Engineer: Which surface does this 92-residue minibinder cover? Its target is a helix-turn-helix transcriptional regulator from Pseudomonadota.

Target: MIEQEIALRILASPHLPMLRRLLHHGTAEQKIAQTIAYFNKHYADKIDIETLADEQSMSVSSFRQHFKKITGVSPLQYQKQLRLQNARRLMFKHHFDATSVAYEVGYESVSQFNREYARMFGEPPLRDMQRLKDDEMYFGRIV

Starting design: DDDERRRRRMRVFEALMNRALLRLRRILRRRRRRDDDDDDDDDDDESLRQEALQIVSNALFYMQVYLEDSNDPDFVRLALRYKRSILRLASQ

Modelled complex:
């Protein structure tokens, strides 16, 4: 169980050779790979699953089933993970504060963003940034 | 010089990854042991699961950030080796 969840987190990472492998498989896998590329570019936008399924000539049920088979999560869960992962990156690399980043990645509520961030990363945004920077600085001193 | 900065960044990255692997190994051993004991530790098991996922998420985060700033294919190969090590550890 935990092993599968770890594998899914690795497979869901943004720099995936997985997308290139999917391009050489059947039509459903190619359609889902195109949808993943769309999500990676438009994660902050409101996503209409019915429209995305129609664009791929799939029923919503078939689209959800194939998406979960390939990514391990539902389309909305995948978008949530992308929003939170990109928020983390924006705060770390580009010095966005938590309020600004919540809206930048498509949240309408900072309190909802903070709760979901802490659930996914184990810490609220400010404390998470301090921990990540402190760890990097620690090893920067001793290496 | 630019090569020295890249080597230092790579050493910092390796240190972050090696600590993640050690902590992940410890958590997964504790989780396996608690399953064998079969006591009322569902909350403890969930806590260990969340800790493990947090360690993996942090490792993947550093991989993303460090790879975005690098055109170095040796760095890409190193990151892939660590991804495989995490998977191997999780499957034991």
């Amino acid at each position: 169980m935990i092993e599968q969840e770890i594998a899914l987190r690795i497979l869901a990472s943004p720099h995936l050779p997985m997308l290139r492998r999917l391009l050489h498989h059947g039509t459903a896998e190619q359609k889902i790979a195109q949808t993943i590329a769309y999500f990676n570019k438009h994660y902050a936008d409101k996503i209409d699953i019915e429209t995305l399924a129609d664009e791929q000539s799939m029923s919503v049920s078939s689209f959800r089933q194939h998406f979960k088979k390939i990514t391990g999560v539902s389309p909305l869960q995948y978008q949530k993970q992308l929003r939170l992962q990109n928020a983390r990156r924006l705060m770390f690399k580009h010095h966005f504060d938590a309020t600004s980043v919540a809206y930048e990645v498509g949240y309408e509520s900072v309190s909802q963003f903070n709760r979901e961030y802490a659930r996914m990363f184990g810490e609220p945004p400010l404390r998470d940034m301090q921990r990540l920077k402190d760890d990097e600085m620690y090893f920067g001193r001793i290496v | 010089d630019d090569d020295e900065r890249r080597r230092r960044r790579m050493r910092v990255f390796e240190a972050l990854m090696n600590r993640a692997l050690l902590r992940l190994r410890r958590i997964l051993r504790r989780r396996r042991r608690r399953d064998d004991d079969d006591d009322d530790d569902d909350d403890d098991d969930e806590s260990l699961r969340q800790e493990a996922l947090q360690i993996v998420s942090n490792a993947l985060f550093y991989m993303q950030v460090y790879l975005e700033d690098s055109n170095d294919p040796d760095f890409v190969r190193l990151a892939l080796r660590y991804k495989r090590s995490i998977l191997r550890l999780a499957s034991q």

Analyst: A mostly helical one. Binder helix 1 lies on target F139, helices 2 and 3 cover target I6 and I10, and helix 2 also crosses target R88, R89, F92 and K93. All structures and binding outcomes here are computer predictions, not measurements.

Engineer: Binder Q64 rests against target P14 and R89. Is Q to F at position 64 an upgrade or a downgrade?

Analyst: A predicted downgrade. The ring touches the same residues, but binder K83 loses its hydrogen bond to target S13. Glutamine's slimmer, flexible chain probably fits better.

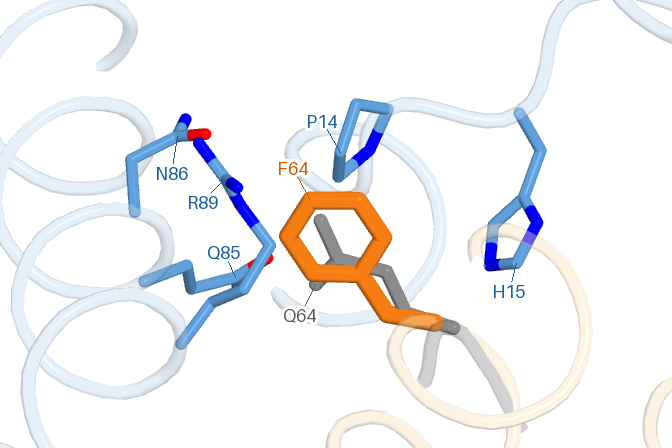
Q to F at position 64 near target P14 and R89, with the old side chain gray, the new one orange and target residues blue. Each close-up shows one of several predicted models, with close polar atoms joined by dashes; some don't hold up in repeat predictions, and the text doesn't count them.

Engineer: Binder A15 sits on target F139. Which way does A to D at position 15 shift affinity?

Analyst: Sharply downward, in the prediction. No reliable binding arrangement emerges, probably because burying a carboxylate against an aromatic ring is costly.

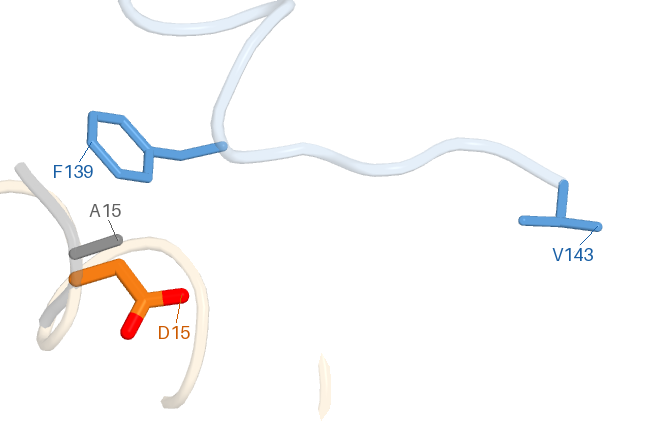
A to D at position 15, beside target F139 and V143.

Engineer: Binder V56 touches target I6, and binder L87 touches target A7 and I10. Where does a variant with V to D at position 56 and L to E at position 87 land?

Analyst: Far below the start, with no dependable modelled complex. Both mutations put charge against hydrophobic surface, a likely cause, though their effects cannot be separated.

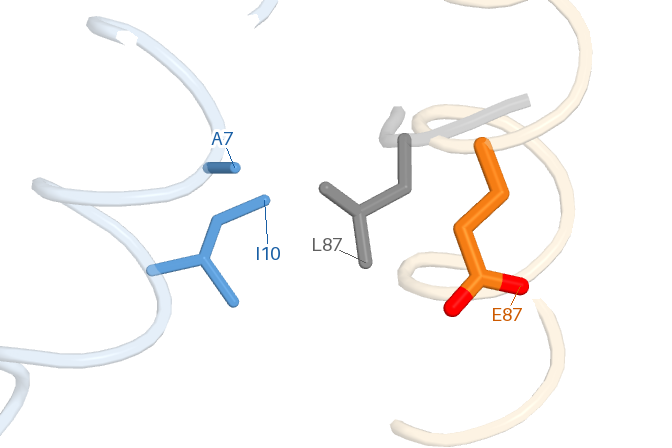
L to E at position 87, overlaid on the earlier pose beside target A7 and I10.

Engineer: Binder Y62 leans on target L132 and hydrogen bonds to its backbone. Which direction does binding move with Y to I at position 62?

Analyst: Downward, as computed. Isoleucine only grazes L132, apparently missing tyrosine's reach and hydroxyl.

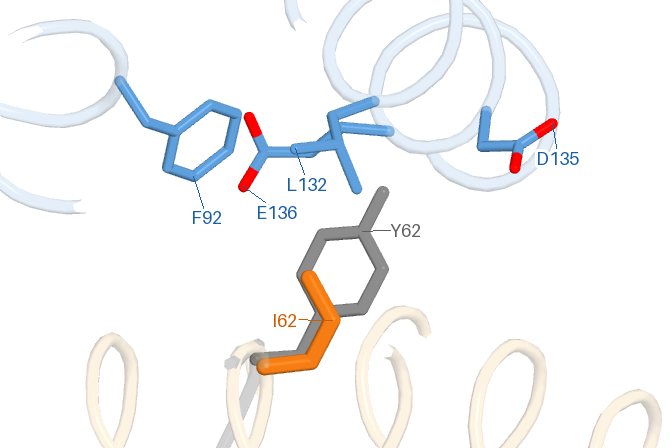
Y to I at position 62, near target F92, L132 and E136.

Engineer: Binder N58 hydrogen bonds to target R88, and binder L60 lies against target R9 and I10. Is N to T at position 58 with L to N at position 60 an upgrade or a downgrade?

Analyst: A predicted upgrade, and both carry forward. T58 makes little contact, while N60 hydrogen bonds to the backbone of target R9 and touches target S13. Binder Q54 and S57 gain hydrogen bonds to the target's M120 backbone and R88, respectively. This polar network may explain the gain, but neither mutation earns credit alone.

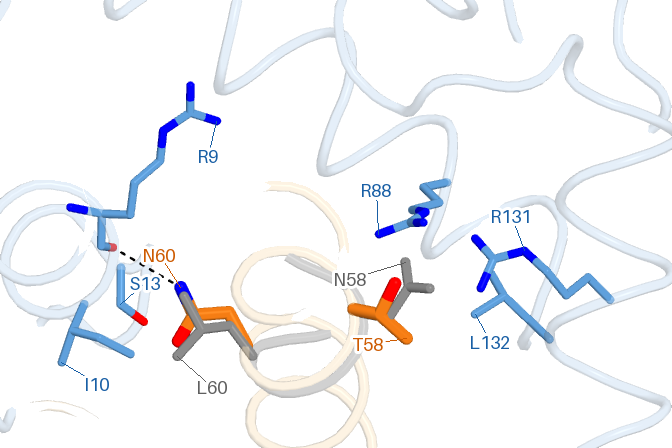
L to N at position 60 and N to T at position 58, near target R9, S13 and R88.

Engineer: Binder Q64 now touches target P14, H15 and R89. Where does Q to T at position 64 land relative to the best design so far?

Analyst: Below it, by prediction. Threonine keeps P14 and hydrogen bonds to H15 but loses R89. Since phenylalanine also does worse, this position seems to want both length and polarity.

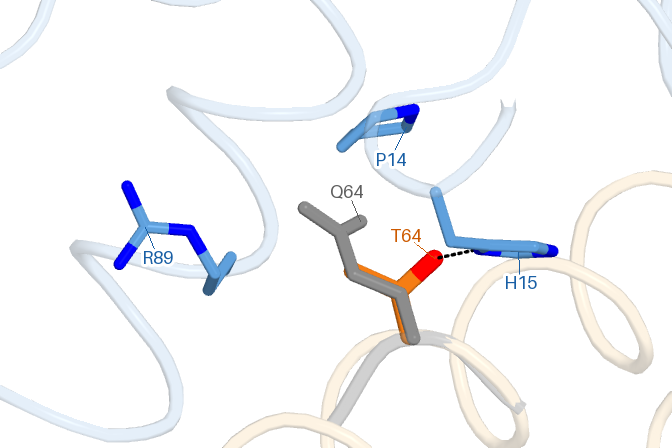
Q to T at position 64, beside target P14, H15 and R89.

Engineer: Binder V12 rests on target F139, and binder L87 on target A7 and I10. How does affinity shift with V to S at position 12 and L to E at position 87?

Analyst: It is expected to drop steeply. The binder shifts, S12 hydrogen bonds to the backbone of target G140, and E87 finds no lasting partner. Weakening both hydrophobic anchors is the likely cause. The glutamate features in two large losses, but never alone.

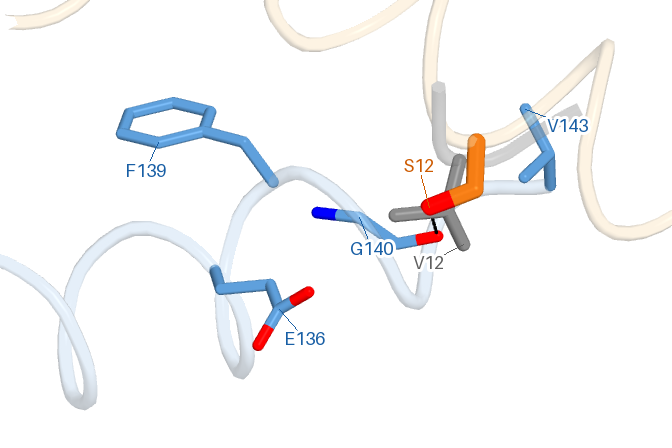
V to S at position 12, near target F139 and G140.

Engineer: Binder R49 touches target I2 and forms a salt bridge with target E5. Which way does binding move with R to Y at position 49?

Analyst: Predicted binding stays about flat, so arginine remains. Tyrosine makes no consistent contact, suggesting that this salt bridge is dispensable.

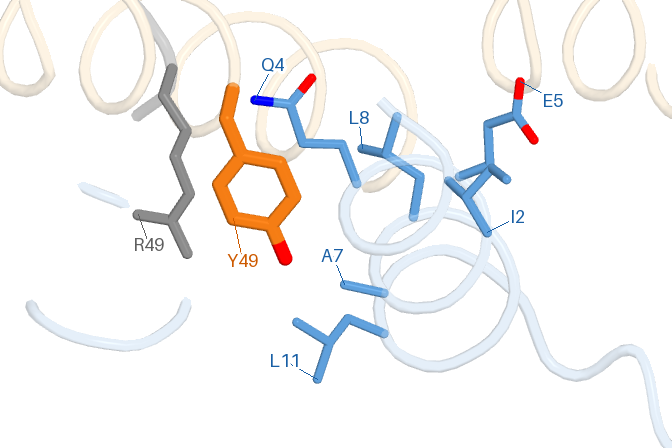
R to Y at position 49, near target I2 and E5.

Engineer: Binder F61 nestles among target R88, R89, F92 and L132. Is F to H at position 61 an upgrade or a downgrade?

Analyst: Neither; a sideways move in the prediction, and not kept. Histidine retains all but R89, so a more polar ring seems acceptable here.

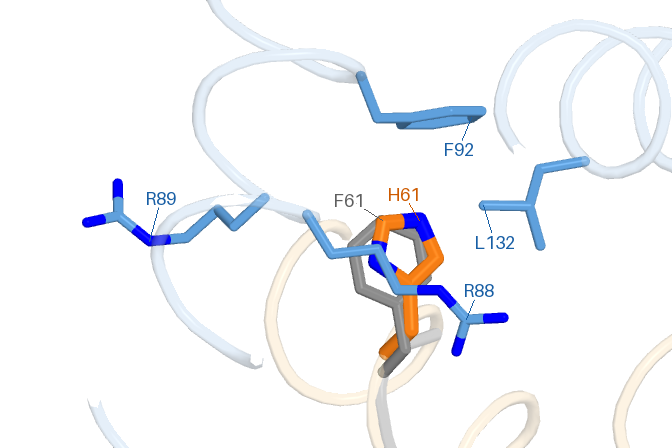
F to H at position 61, among target R88, R89, F92 and L132.

Engineer: Binder Q54 and N60 hydrogen bond to the target backbone at M120 and R9, respectively. How does affinity respond to Q to F at position 54 with N to E at position 60?

Analyst: It is computed to be roughly unchanged, and neither is kept. F54 lies over target M120, F121 and G122, while E60 touches target I10 and hydrogen bonds to S13. These contacts may offset the lost backbone bonds.

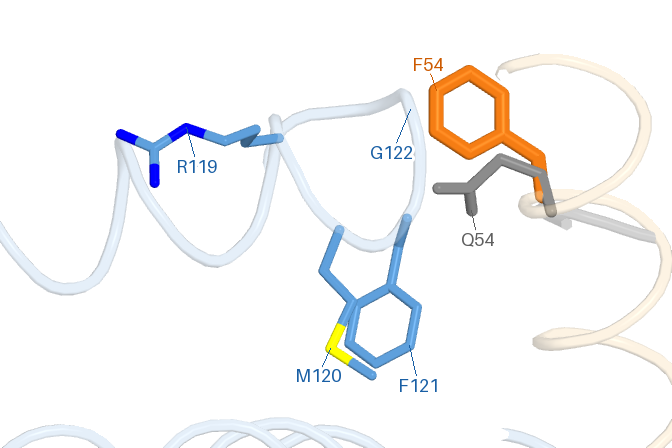
Q to F at position 54, beside target M120, F121 and G122.

Engineer: Binder F61 contacts target R88, R89, F92 and L132, and binder E68 forms salt bridges with target R89 and K93. Where does F to Y at position 61 with E to Q at position 68 land?

Analyst: Far below the best design so far, with no convincing predicted complex. The added hydroxyl may crowd the site, the lost charge may matter beside those basic residues, or both.

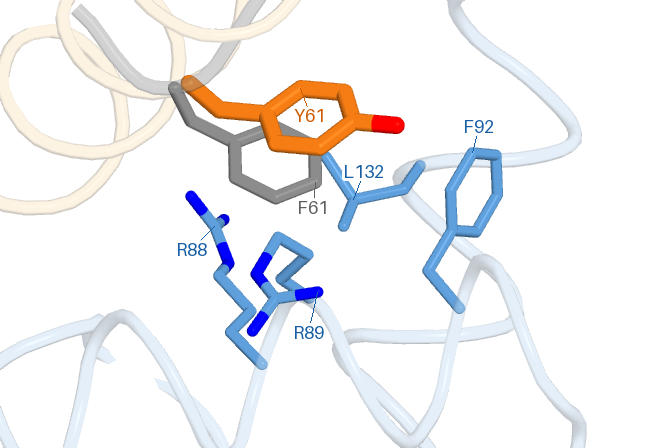
F to Y at position 61, among target R88, R89, F92 and L132.

Engineer: Binder R23 has no regular target partner, and binder L80 touches target M18. Which direction does binding move with R to K at position 23 and L to R at position 80?

Analyst: Upward, as modelled, and both carry forward. K23 still has no partner, R80 just brushes target P17, and some contacts with target H15 disappear. The contacts do not explain this gain.

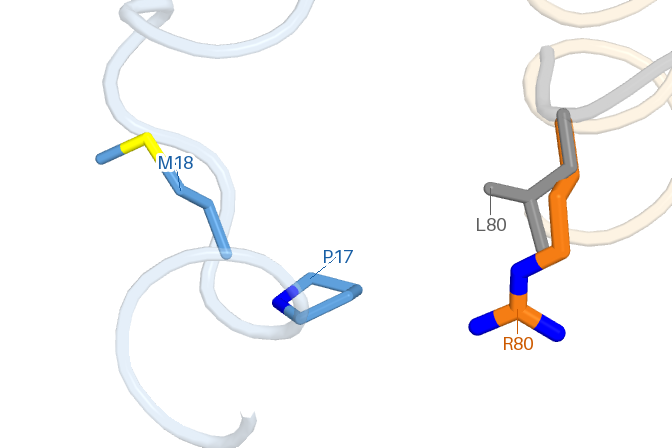
L to R at position 80, beside target P17 and M18.

Engineer: Binder A15 sits on target F139, and binder L53 on target I2, E5 and R9. Is A to V at position 15 with L to K at position 53 an upgrade or a downgrade?

Analyst: A predicted downgrade. V15 still meets F139, but K53 disengages, the binder shifts, and its R49 loses the salt bridge to target E5. Losing leucine's packing is a plausible cause, though valine's bulk may contribute.

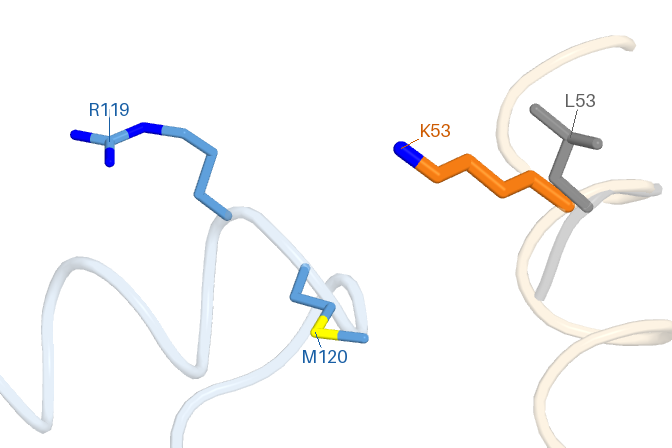
L to K at position 53, with the old binder overlaid on the new pose near target R119 and M120.

Engineer: Binder F61 still lies among target R88, R89, F92 and L132. Which way does F to T at position 61 shift affinity?

Analyst: Upward; predicted affinity rises, and threonine is kept. It gives up the ring's wider contacts but rests against R88 and hydrogen bonds to it. Binder S57 now bonds to target R9 and, through its own backbone, to R88. A small polar residue may let helix 2 settle against these arginines better than a ring does.

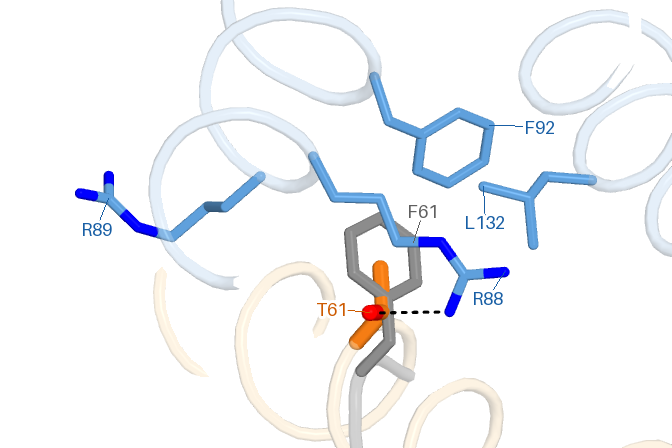
F to T at position 61, among target R88, R89, F92 and L132.

Engineer: Binder K83 lies against target I10. Where does K to F at position 83 land?

Analyst: Below the best design so far, as computed. The ring adds target H15, M18 and L19, but binder I86 loses target I10 and binder R31 loses target I2. Accommodating it probably disturbs packing elsewhere.

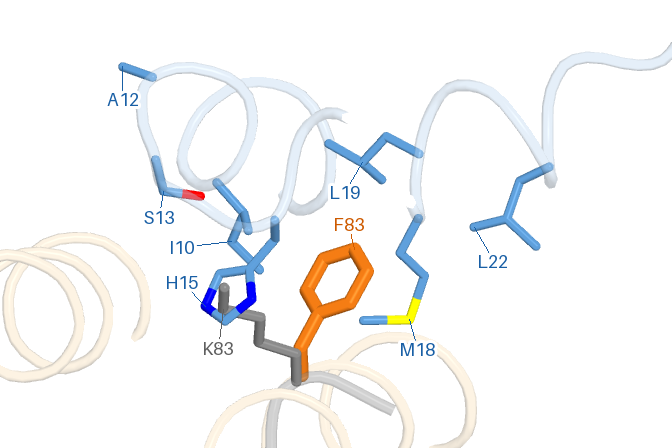
K to F at position 83, near target I10, H15, M18 and L19.

Engineer: Binder S91 only skims target E3. Which direction does binding move with S to A at position 91?

Analyst: Nowhere much, in the prediction, so serine stays. Alanine skims E3 too, suggesting that the hydroxyl contributes little.

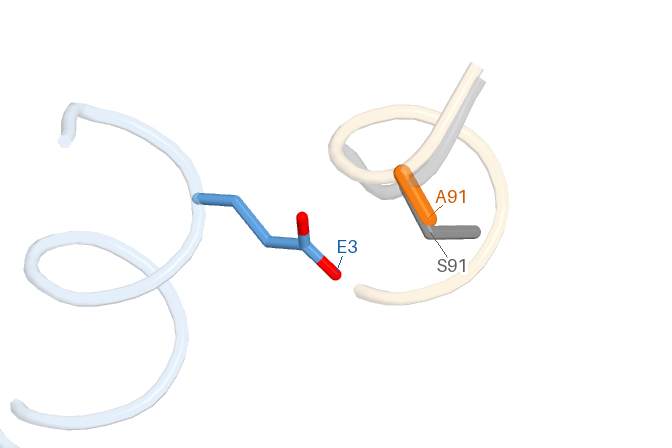
S to A at position 91, beside target E3.

Engineer: Binder S57 bonds to target R9 and R88 and touches F121, while binder K83 meets target I10. Is S to T at position 57 with K to F at position 83 an upgrade or a downgrade?

Analyst: A large predicted downgrade, leaving no trustworthy placement of the binder. The phenylalanine alone does less harm, which implicates threonine, at least in this pairing. Its extra methyl may not fit.

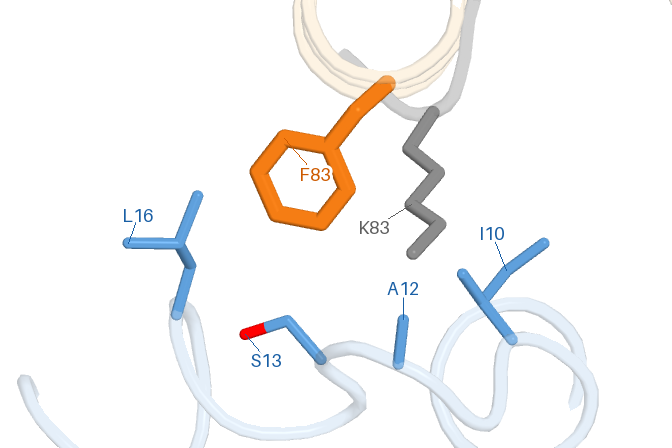
K to F at position 83, overlaid on the earlier pose near target I10, S13 and L16.

Engineer: Which design is best overall?

Analyst: The one combining R to K at position 23, N to T at position 58, L to N at position 60, F to T at position 61 and L to R at position 80. It is predicted to bind far better than the start, with a confidently modelled interface.

Final design: DDDERRRRRMRVFEALMNRALLKLRRILRRRRRRDDDDDDDDDDDESLRQEALQIVSTANTYMQVYLEDSNDPDFVRLARRYKRSILRLASQ

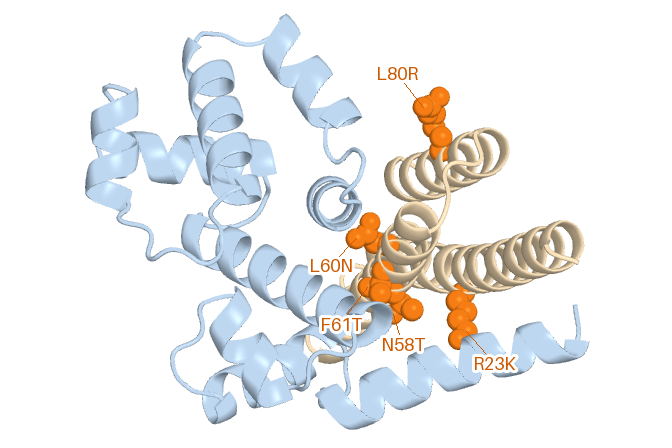
The final complex, with the target pale blue, the binder pale orange and side chains that differ from the start as orange spheres.

Engineer: What does this target want from a binder?

Analyst: The predictions favor a polar center between hydrophobic anchors. Binder V12, A15 and L16 cover target F139, while binder L53, V56, I86 and L87 cover the patch around target I6, A7 and I10. Between them, compact hydrogen bonding residues, binder S57, T58, N60 and T61, engage target R9 and R88. Further along, the predictions favor tyrosine at binder position 62 and glutamine at 64, with the acidic E68 and D69 facing target R89 and K93.

They disfavor charged or polar replacements in the anchors, phenylalanine at binder position 64 or 83, and probably extra bulk at 57. Binder positions 49 and 91 look tolerant. A larger side chain that touches more of the target does not necessarily improve predicted binding.